# Nanobody edits against a Hyphomicrobiales surface antigen domain

The nanobody covered a surface made mostly of β-strands on a surface antigen domain-containing protein from Hyphomicrobiales. Histidines and charged side chains lay there alongside nonpolar ones, with loops at the edges. Nothing was made or tested in a laboratory; all structures and outcomes were computed.

Target: MTGRLTGGLVGDRSKSRAASETVSAAAAALYAAWQVDDLGRQLDDGDRRLAAEADFVALETGGAGIARDWHNPATGRHGQVTPGPAYAVNQYTCRDFVDAVVVDSRRETRRSTACRQPDGSWRPIS

Starting nanobody: QVQLQESGGGLVQAGGSLRLSCAASGSIGSILEMGWYRQAPGKQRELVAAIYGSGKKFYANSVKGRFTISRDNAANTVYLQMNSLKPEDTAVYYCNVASVNEDLGFYDYWGQGTQVTVSS

The predicted pose of the binder on its target:
Amino acid sequence: MTGRLTGGLVGDRSKSRAASETVSAAAAALYAAWQVDDLGRQLDDGDRRLAAEADFVALETGGAGIARDWHNPATGRHGQVTPGPAYAVNQYTCRDFVDAVVVDSRRETRRSTACRQPDGSWRPIS
Amino acid sequence: QVQLQESGGGLVQAGGSLRLSCAASGSIGSILEMGWYRQAPGKQRELVAAIYGSGKKFYANSVKGRFTISRDNAANTVYLQMNSLKPEDTAVYYCNVASVNEDLGFYDYWGQGTQVTVSS
């Protein structure tokens, strides 16, 4: 785990905030999908970042049927992501996955599919 | 199908203790979360304590150090030991079990709730 240091950049306070709150490059497409999703719009940016990073780890390293959890201590929101088995579509490895999130004491789910890209990221296709 | 059987609620004086239990029976699948939520009159339901599928435990700040969650892995039973109870703990307590099957089917089971009343 590596912290970001922004020393000496006086004019970058809004950029520093944006940089300190960005997801990893490998999870960026997953985060973008959360931002436009109906369930994701009920979350704040911190929730969506945690969920997207959990999605990436589950897709990249998770066993089929094995959930990975996330918890945002700032908002009290939490969720889990469960990947399905990997399968091939042409040259890509793809997986279905389910996100479950608790919002306002209601648990809601989102089923999605993503495929691994040559650069090591995962891109949602549904 | 999964059935949840809750027990352990009731009336207790401040400073007292209660132990809630919730047994899940039937074909559960892979556990995402087992835990306890509560809802006081006029308040939103809140997470009190949970054990996630990873085994990681979570406690709301208002109950840390007073409440202990535990699970009997063989029996799919979750317990909430509530010590040093305060009137502010008065609520209906709900058991929750969330799971996923091999086809990524999602299931969210809730108990009927058990009243906990803490008198001053």
């Amino acid at each position: 785990m590596t912290g970001r240091l922004t020393g000496g950049l006086v004019g970058d306070r809004s950029k520093s905030r944006a940089a300190s709150e960005t997801v990893s490059a490998a999870a960026a497409a997953l985060y973008a999908a959360w931002q436009v999703d109906d369930l994701g719009r009920q979350l704040d940016d911190g929730d969506r970042r945690l969920a997207a990073e959990a999605d990436f780890v589950a897709l990249e390293t998770g066993g089929a049927g094995i959930a990975r959890d996330w918890h945002n201590p700032a908002t009290g929101r939490h969720g889990q992501v469960t990947p399905g088995p990997a399968y091939a579509v042409n040259q890509y490895t793809c997986r279905d996955f389910v996100d479950a999130v608790v919002v306002d004491s209601r648990r809601e789910t989102r089923r999605s599919t993503a495929c691994r890209q040559p650069d090591g990221s995962w891109r949602p296709i549904s | 199908q999964v059935q949840l059987q809750e027990s352990g609620g009731g009336l207790v004086q401040a400073g007292g203790s209660l132990r809630l239990s919730c047994a899940a029976s039937g074909s559960i699948g892979s556990i995402l979360e087992m835990g306890w939520y509560r809802q006081a009159p006029g308040k939103q339901r809140e997470l009190v304590a949970a054990i996630y599928g990873s085994g990681k435990k979570f406690y709301a700040n208002s109950v840390k150090g007073r409440f202990t969650i535990s699970r009997d892995n063989a029996a799919n039973t979750v317990y909430l030991q509530m010590n040093s109870l305060k009137p502010e703990d008065t609520a209906v307590y709900y058991c929750n079990v969330a799971s996923v099957n091999e086809d990524l089917g999602f299931y969210d089971y809730w108990g009927q709730g058990t009243q906990v009343t803490v008198s001053s």

Numbering runs sequentially along each chain rather than by an antibody scheme. Edits were always to the binder, and each variant was built on and compared with the reference, the best design up to then.

## S30D/F58L/L104T/F106L

Binder S30 grazed target G65, and F58 rested on target H71. In CDR3, L104 nestled among target T82–G84, D96–V98 and R111, while F106 covered target A100, R107 and T109. Predicted binding was much weaker, with no reliable pose. Shortening the deeply engaged leucine was a plausible cause, though not isolated.

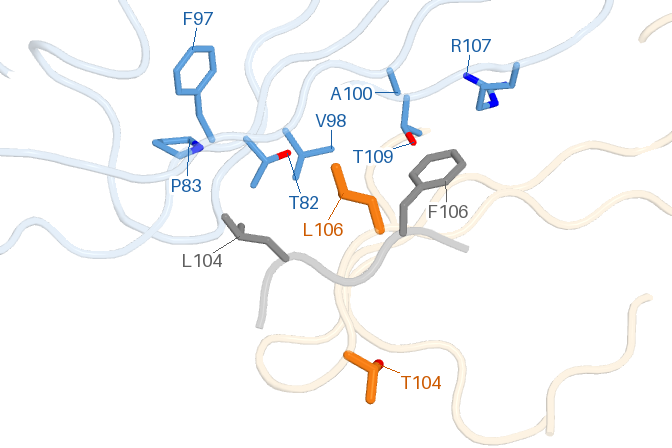
L104T/F106L overlaid on the reference pose, with old side chains gray, new ones orange and target residues, including F97, V98 and R107, blue. These views use one predicted model apiece and draw its polar contacts as dashes; only those that persist from model to model count as bonds in the text.

## I28L/Y52N

Binder I28 in CDR1 had no lasting contact, and Y52 in CDR2 lay against target D69 and H78. The calculation strongly favored this variant, which became the reference. N52 hydrogen-bonded to target D69, framework L47 met target S105, and L28 stayed unengaged. A compact amide probably suited the carboxylate better than a ring did.

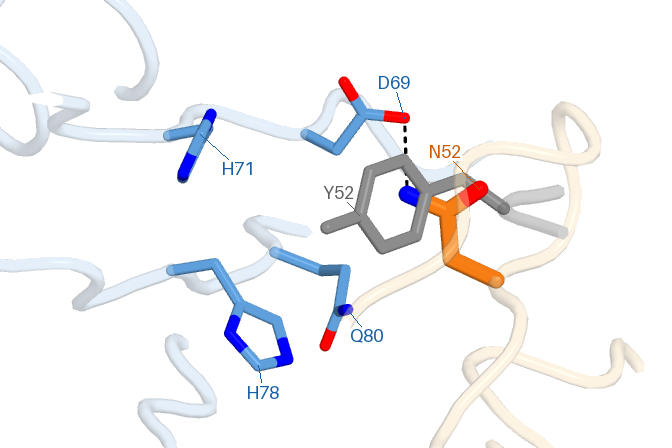
Y52N beside target D69 and H78.

## S30L/V100N/D103I/D108V

Binder S30 now hydrogen-bonded to the target G65 backbone. V100 touched target T82, D103 made a backbone hydrogen bond with target R111, and D108 paired with target R107. By the model, the variant was far less likely to bind. It found no dependable pose, perhaps because it both removed a salt bridge and made a packing residue polar.

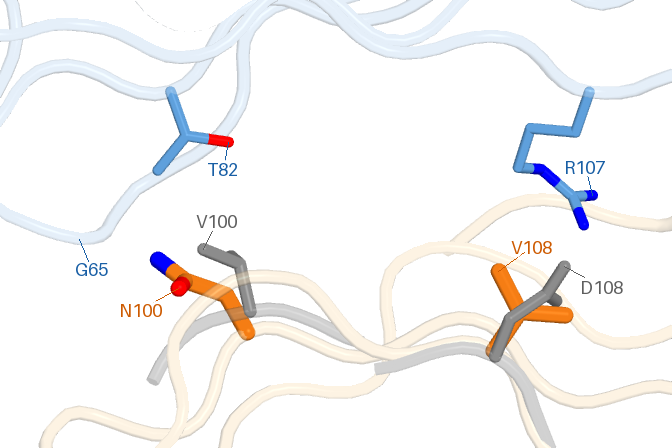
D108V/V100N overlaid on the reference pose, near target T82 and R107.

## S30G/E33S/F58L/F106Y

Binder E33 hydrogen-bonded to target H78 and Q80 and formed a salt bridge with R107. S30 bonded to target G65, F58 covered target H71 and H78, and F106 covered target R107 and T109. The variant came out far behind in the prediction, without a settled pose. A short, neutral serine probably could not replace the glutamate's network.

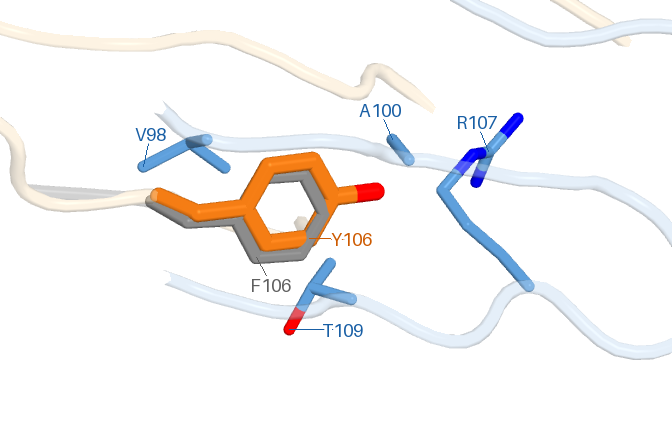
F106Y overlaid on the reference pose, near target R107 and T109.

## L32G/E102D

Binder L32 leaned on target Q80, and E102 brushed target P85. Together the edits were expected to hurt. Neither replacement held a contact, and E33 lost its bond to target Q80, although F106 reached target A100. Glycine may have loosened CDR1 next to E33.

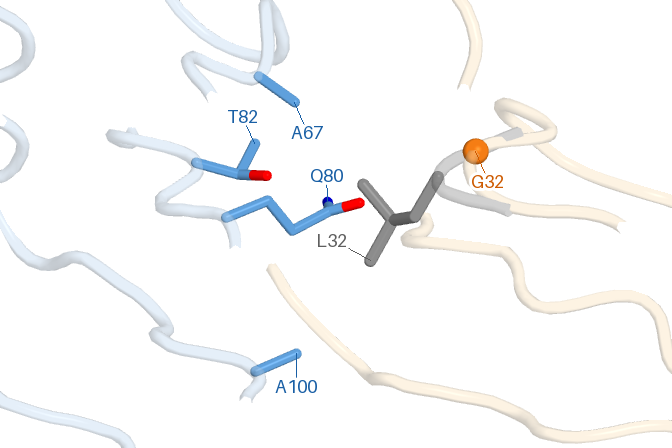
L32G near target A67, Q80 and T82.

## S30D/L32F/S54N/L104F

Binder S30 and S54 hydrogen-bonded to target G65 and D69, respectively. L32 touched target Q80, and L104 filled the patch around target F97. This set was heavily disfavored by the calculation and gave no trustworthy pose. Every side chain grew, but the contacts did not identify a culprit.

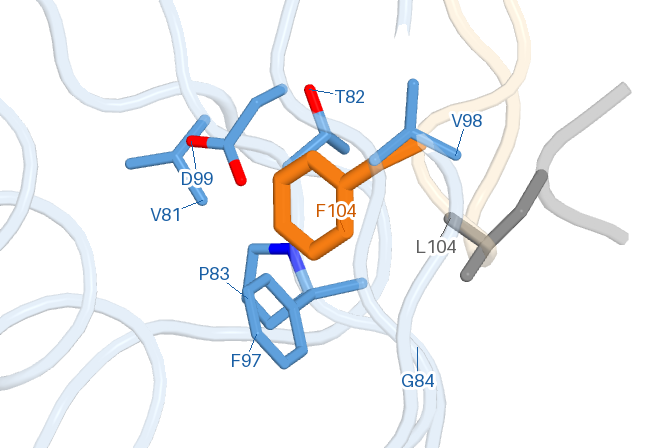
L104F overlaid on the reference pose, near target P83, F97 and V98.

## F58V/V100I/G105D/F106T

Binder F58 covered target H71 and H78, V100 met target T82, G105 skimmed target R111, and F106 lay over target R107 and T109. Predicted binding was stronger, and all four edits were carried forward. V58 retained both histidines, I100 added target V98, T106 kept T109, and D105 made no lasting contact. Isoleucine's extra reach may have contributed, despite the loss of contacts made by binder S30, K56 and the L104 backbone.

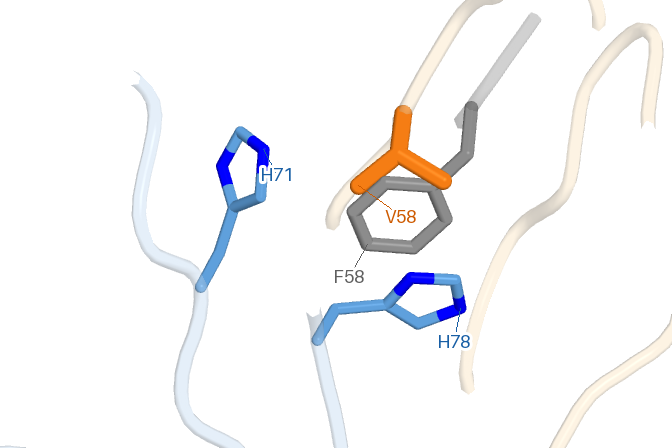
F58V against target H71 and H78.

## K57T/D103S

Binder K57 had no stable partner, while D103 bonded through its backbone to target R111. The prediction put this variant far behind. Yet S103 preserved that bond and T57 remained unengaged, so the contacts left the drop unexplained.

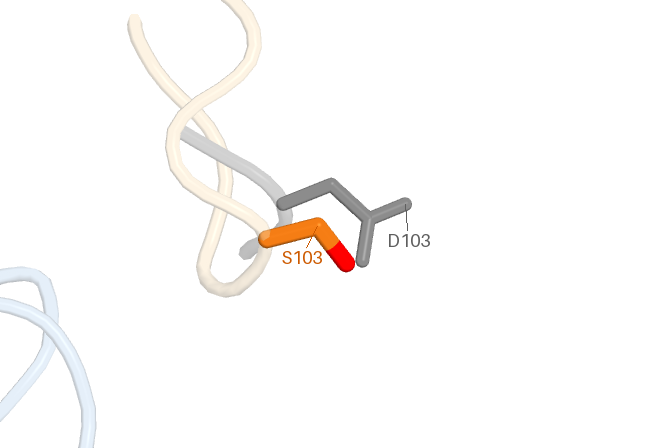
D103S, with no target residue near enough to be drawn.

## K56D/I100Y/T106A

Binder K56 formed a salt bridge with target D69, I100 touched target T82 and V98, and T106 touched target T109. These edits were expected to hurt badly, and no reliable pose emerged. Aspartate may have repelled target D69, or tyrosine may have crowded its site.

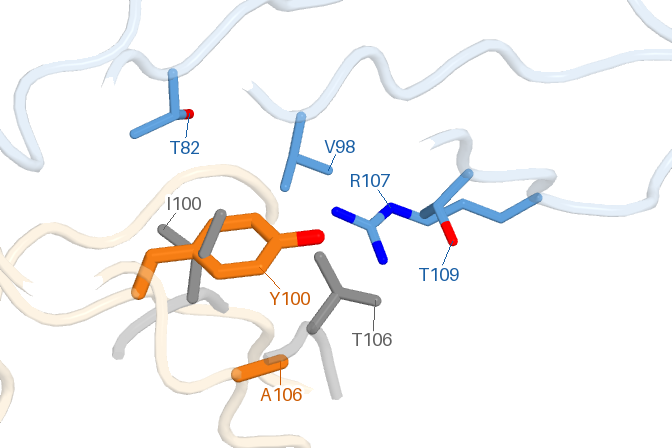
I100Y/T106A near target T82, V98 and T109.

## L104R/T106V

Binder L104 occupied the patch around target P83, F97 and V98, and T106 rested on target T109. The model judged binding far less likely and could not place the variant with confidence. The likelier cause was arginine, which brought positive charge to a largely nonpolar site bordered by target R111.

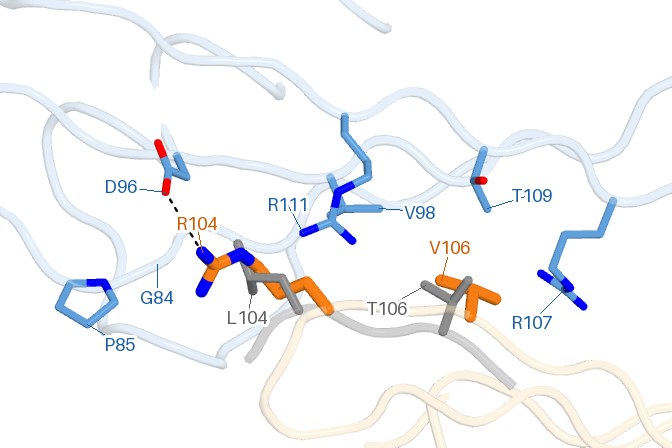
L104R/T106V near target V98, T109 and R111.

## S54R/N96E

Binder S54 hydrogen-bonded to target D69, and N96 to target R107. The pair was disfavored by the calculation. R54 gave up its bond and approached the like-charged target R68. E96 formed a salt bridge with target R107 and E33 packed more extensively, but D108 lost its own bridge and L32 left target Q80. Repulsion, with one salt bridge merely traded for another, probably explained the result.

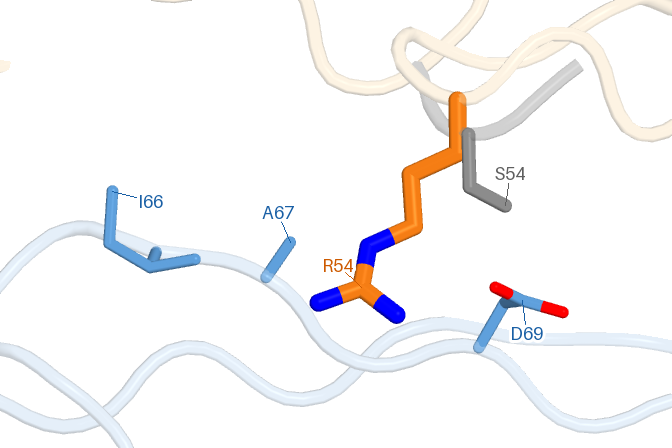
S54R near target A67 and D69.

## S30E/V58I/D108E

Binder S30 grazed target G65, V58 touched target H71 and H78, and D108 paired with target R107. Predicted binding was essentially unchanged, and the reference stayed. E30 and I58 kept similar contacts, while E108 only packed against target R107 and N96 lost its bond there. Those polar links therefore appeared dispensable in this combination.

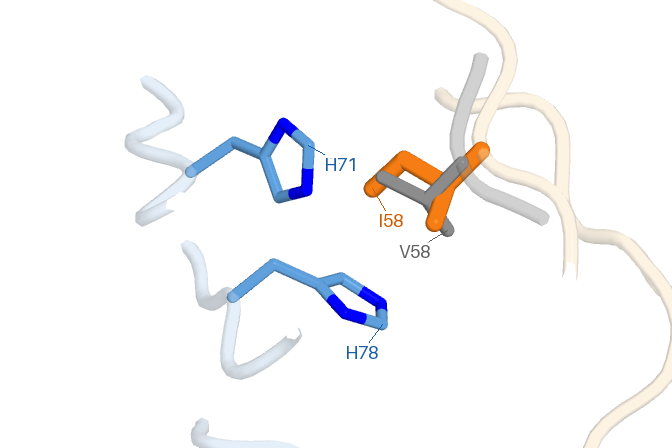
V58I against target H71 and H78.

## K56T/A98F/S99K

Binder K56 paired with target D69, A98 touched target R107, and S99 had no regular partner. This variant came out ahead in the prediction and became the reference. F98 spread across target A100, R107 and T109, T56 packed against target H71, and K99 remained free. The ring's broader coverage plausibly outweighed losing the salt bridge and the packing of L32 on target Q80.

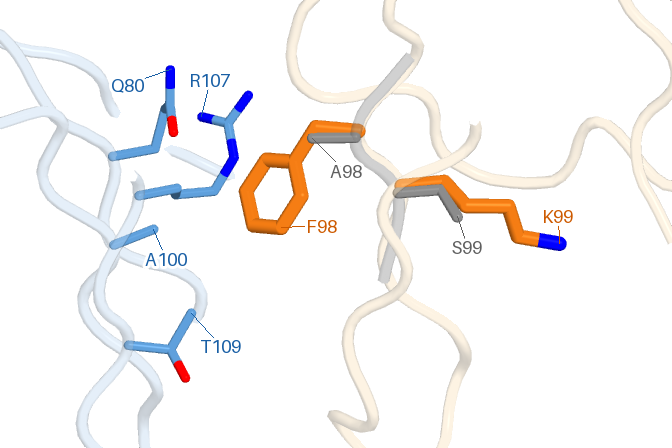
A98F/S99K near target A100, R107 and T109.

## N96Q/F98H/L104S

Binder N96 bonded to target R107, F98 covered target A100, R107 and T109, and L104 sat in the patch around target F97. Predicted binding was far weaker, with no convincing pose. Making two hydrophobic anchors polar was the probable reason.

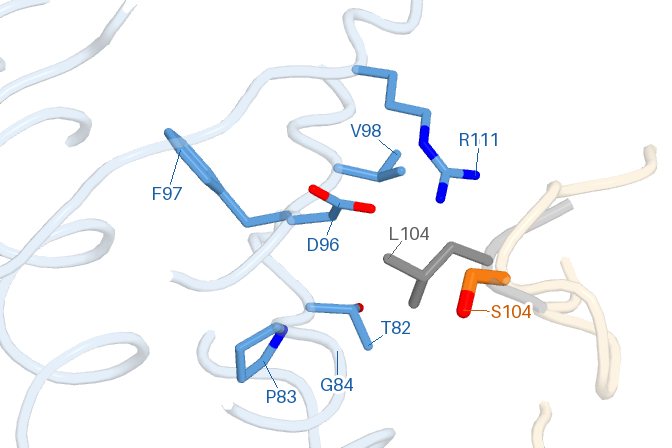
L104S overlaid on the reference pose, near target P83, F97 and V98.

## K57P/V58F/F98A/T106L

Binder K57 brushed target H71, V58 met target H71 and H78, F98 spanned target A100, R107 and T109, and T106 touched target T109. The variant was less likely to bind, by the model. A98 kept only target R107, P57 lost contact, and F58 retained both histidines. L106 covered target R107 and T109, while L32 and L104 regained target Q80 and T82, respectively. These gains apparently did not offset removing the ring at 98 or introducing proline.

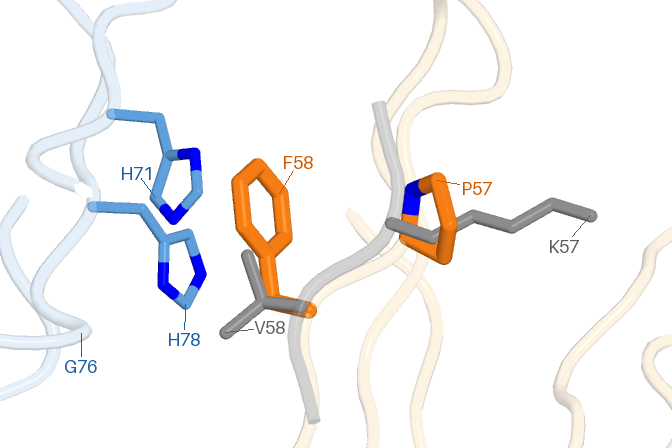
V58F/K57P near target H71 and H78.

## L32N/E33A/N96Y

Binder L32 lightly touched target A67, Q80 and T82. E33 linked target H78, Q80 and R107, and N96 also bonded to R107. The calculation strongly disfavored the variant, leaving its pose uncertain. As with E33S, loss of the glutamate's network was a likely contributor.

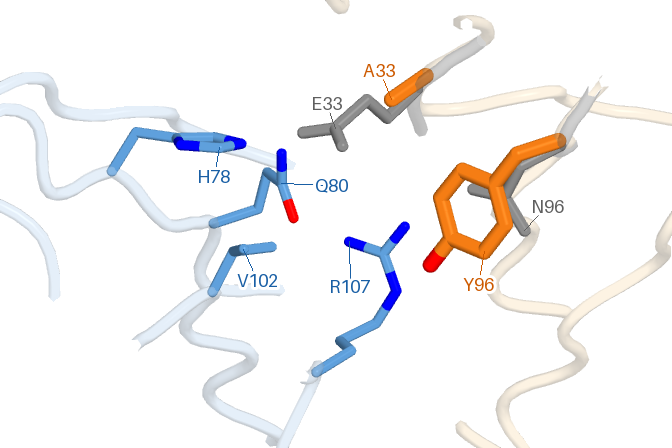
E33A/N96Y overlaid on the reference pose, near target H78, Q80 and R107.

## L32S/D103L/L104F

Binder L32 skimmed target A67, Q80 and T82, D103 bonded through its backbone to target R111, and L104 filled the patch around target F97. The variant fell behind in the prediction. F104 kept the leucine's partners, so a ring could fit, but S32 and L103 disengaged. Binder E33 and N52 lost their bonds to target Q80 and D69, respectively, and F98 shifted from target T109 to Q80. The thinner polar network may have been responsible.

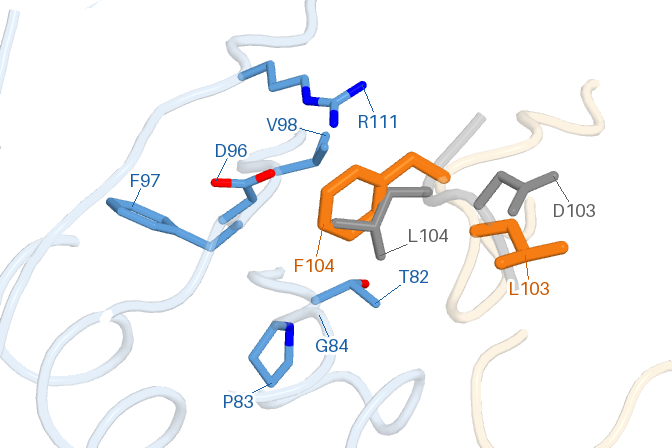
L104F/D103L near target P83, F97, V98 and R111.

## The resulting design

The best design combined I28L/Y52N, F58V/V100I/G105D/F106T and K56T/A98F/S99K. Its predicted binding was much stronger than that of the start, and its interface was modelled with confidence.

Final nanobody: QVQLQESGGGLVQAGGSLRLSCAASGSLGSILEMGWYRQAPGKQRELVAAINGSGTKVYANSVKGRFTISRDNAANTVYLQMNSLKPEDTAVYYCNVFKINEDLDTYDYWGQGTQVTVSS

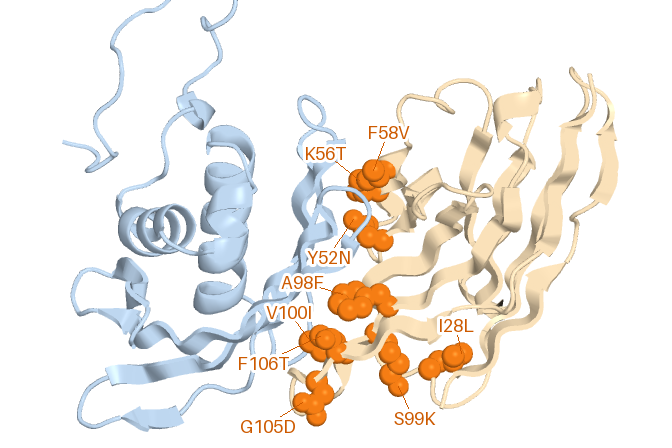
The final complex, with the target pale blue, the binder pale orange and side chains that differ from the start as orange spheres.

## What the target wants

No edit was tested alone, so these preferences are inferences. In CDR3, the predictions favored leucine at binder 104 against target P83, F97 and V98, isoleucine at 100 against target T82 and V98, and phenylalanine at 98 across target A100, R107 and T109. A small threonine sufficed at binder 106.

Among polar contacts, they favored binder E33 linking target H78, Q80 and R107, with N96 and D108 as seemingly less essential partners for R107. Target D69 was best served by small hydrogen-bond donors, binder N52 and S54, while valine or isoleucine at binder 58 suited the target histidines.

The predictions disfavored variants that put polar or charged side chains at binder 104, shortened E33, placed arginine at 54 near target R68, or placed aspartate at 56 near target D69. Variants replacing binder L32 or D103 also consistently came out behind, despite those residues' modest contacts.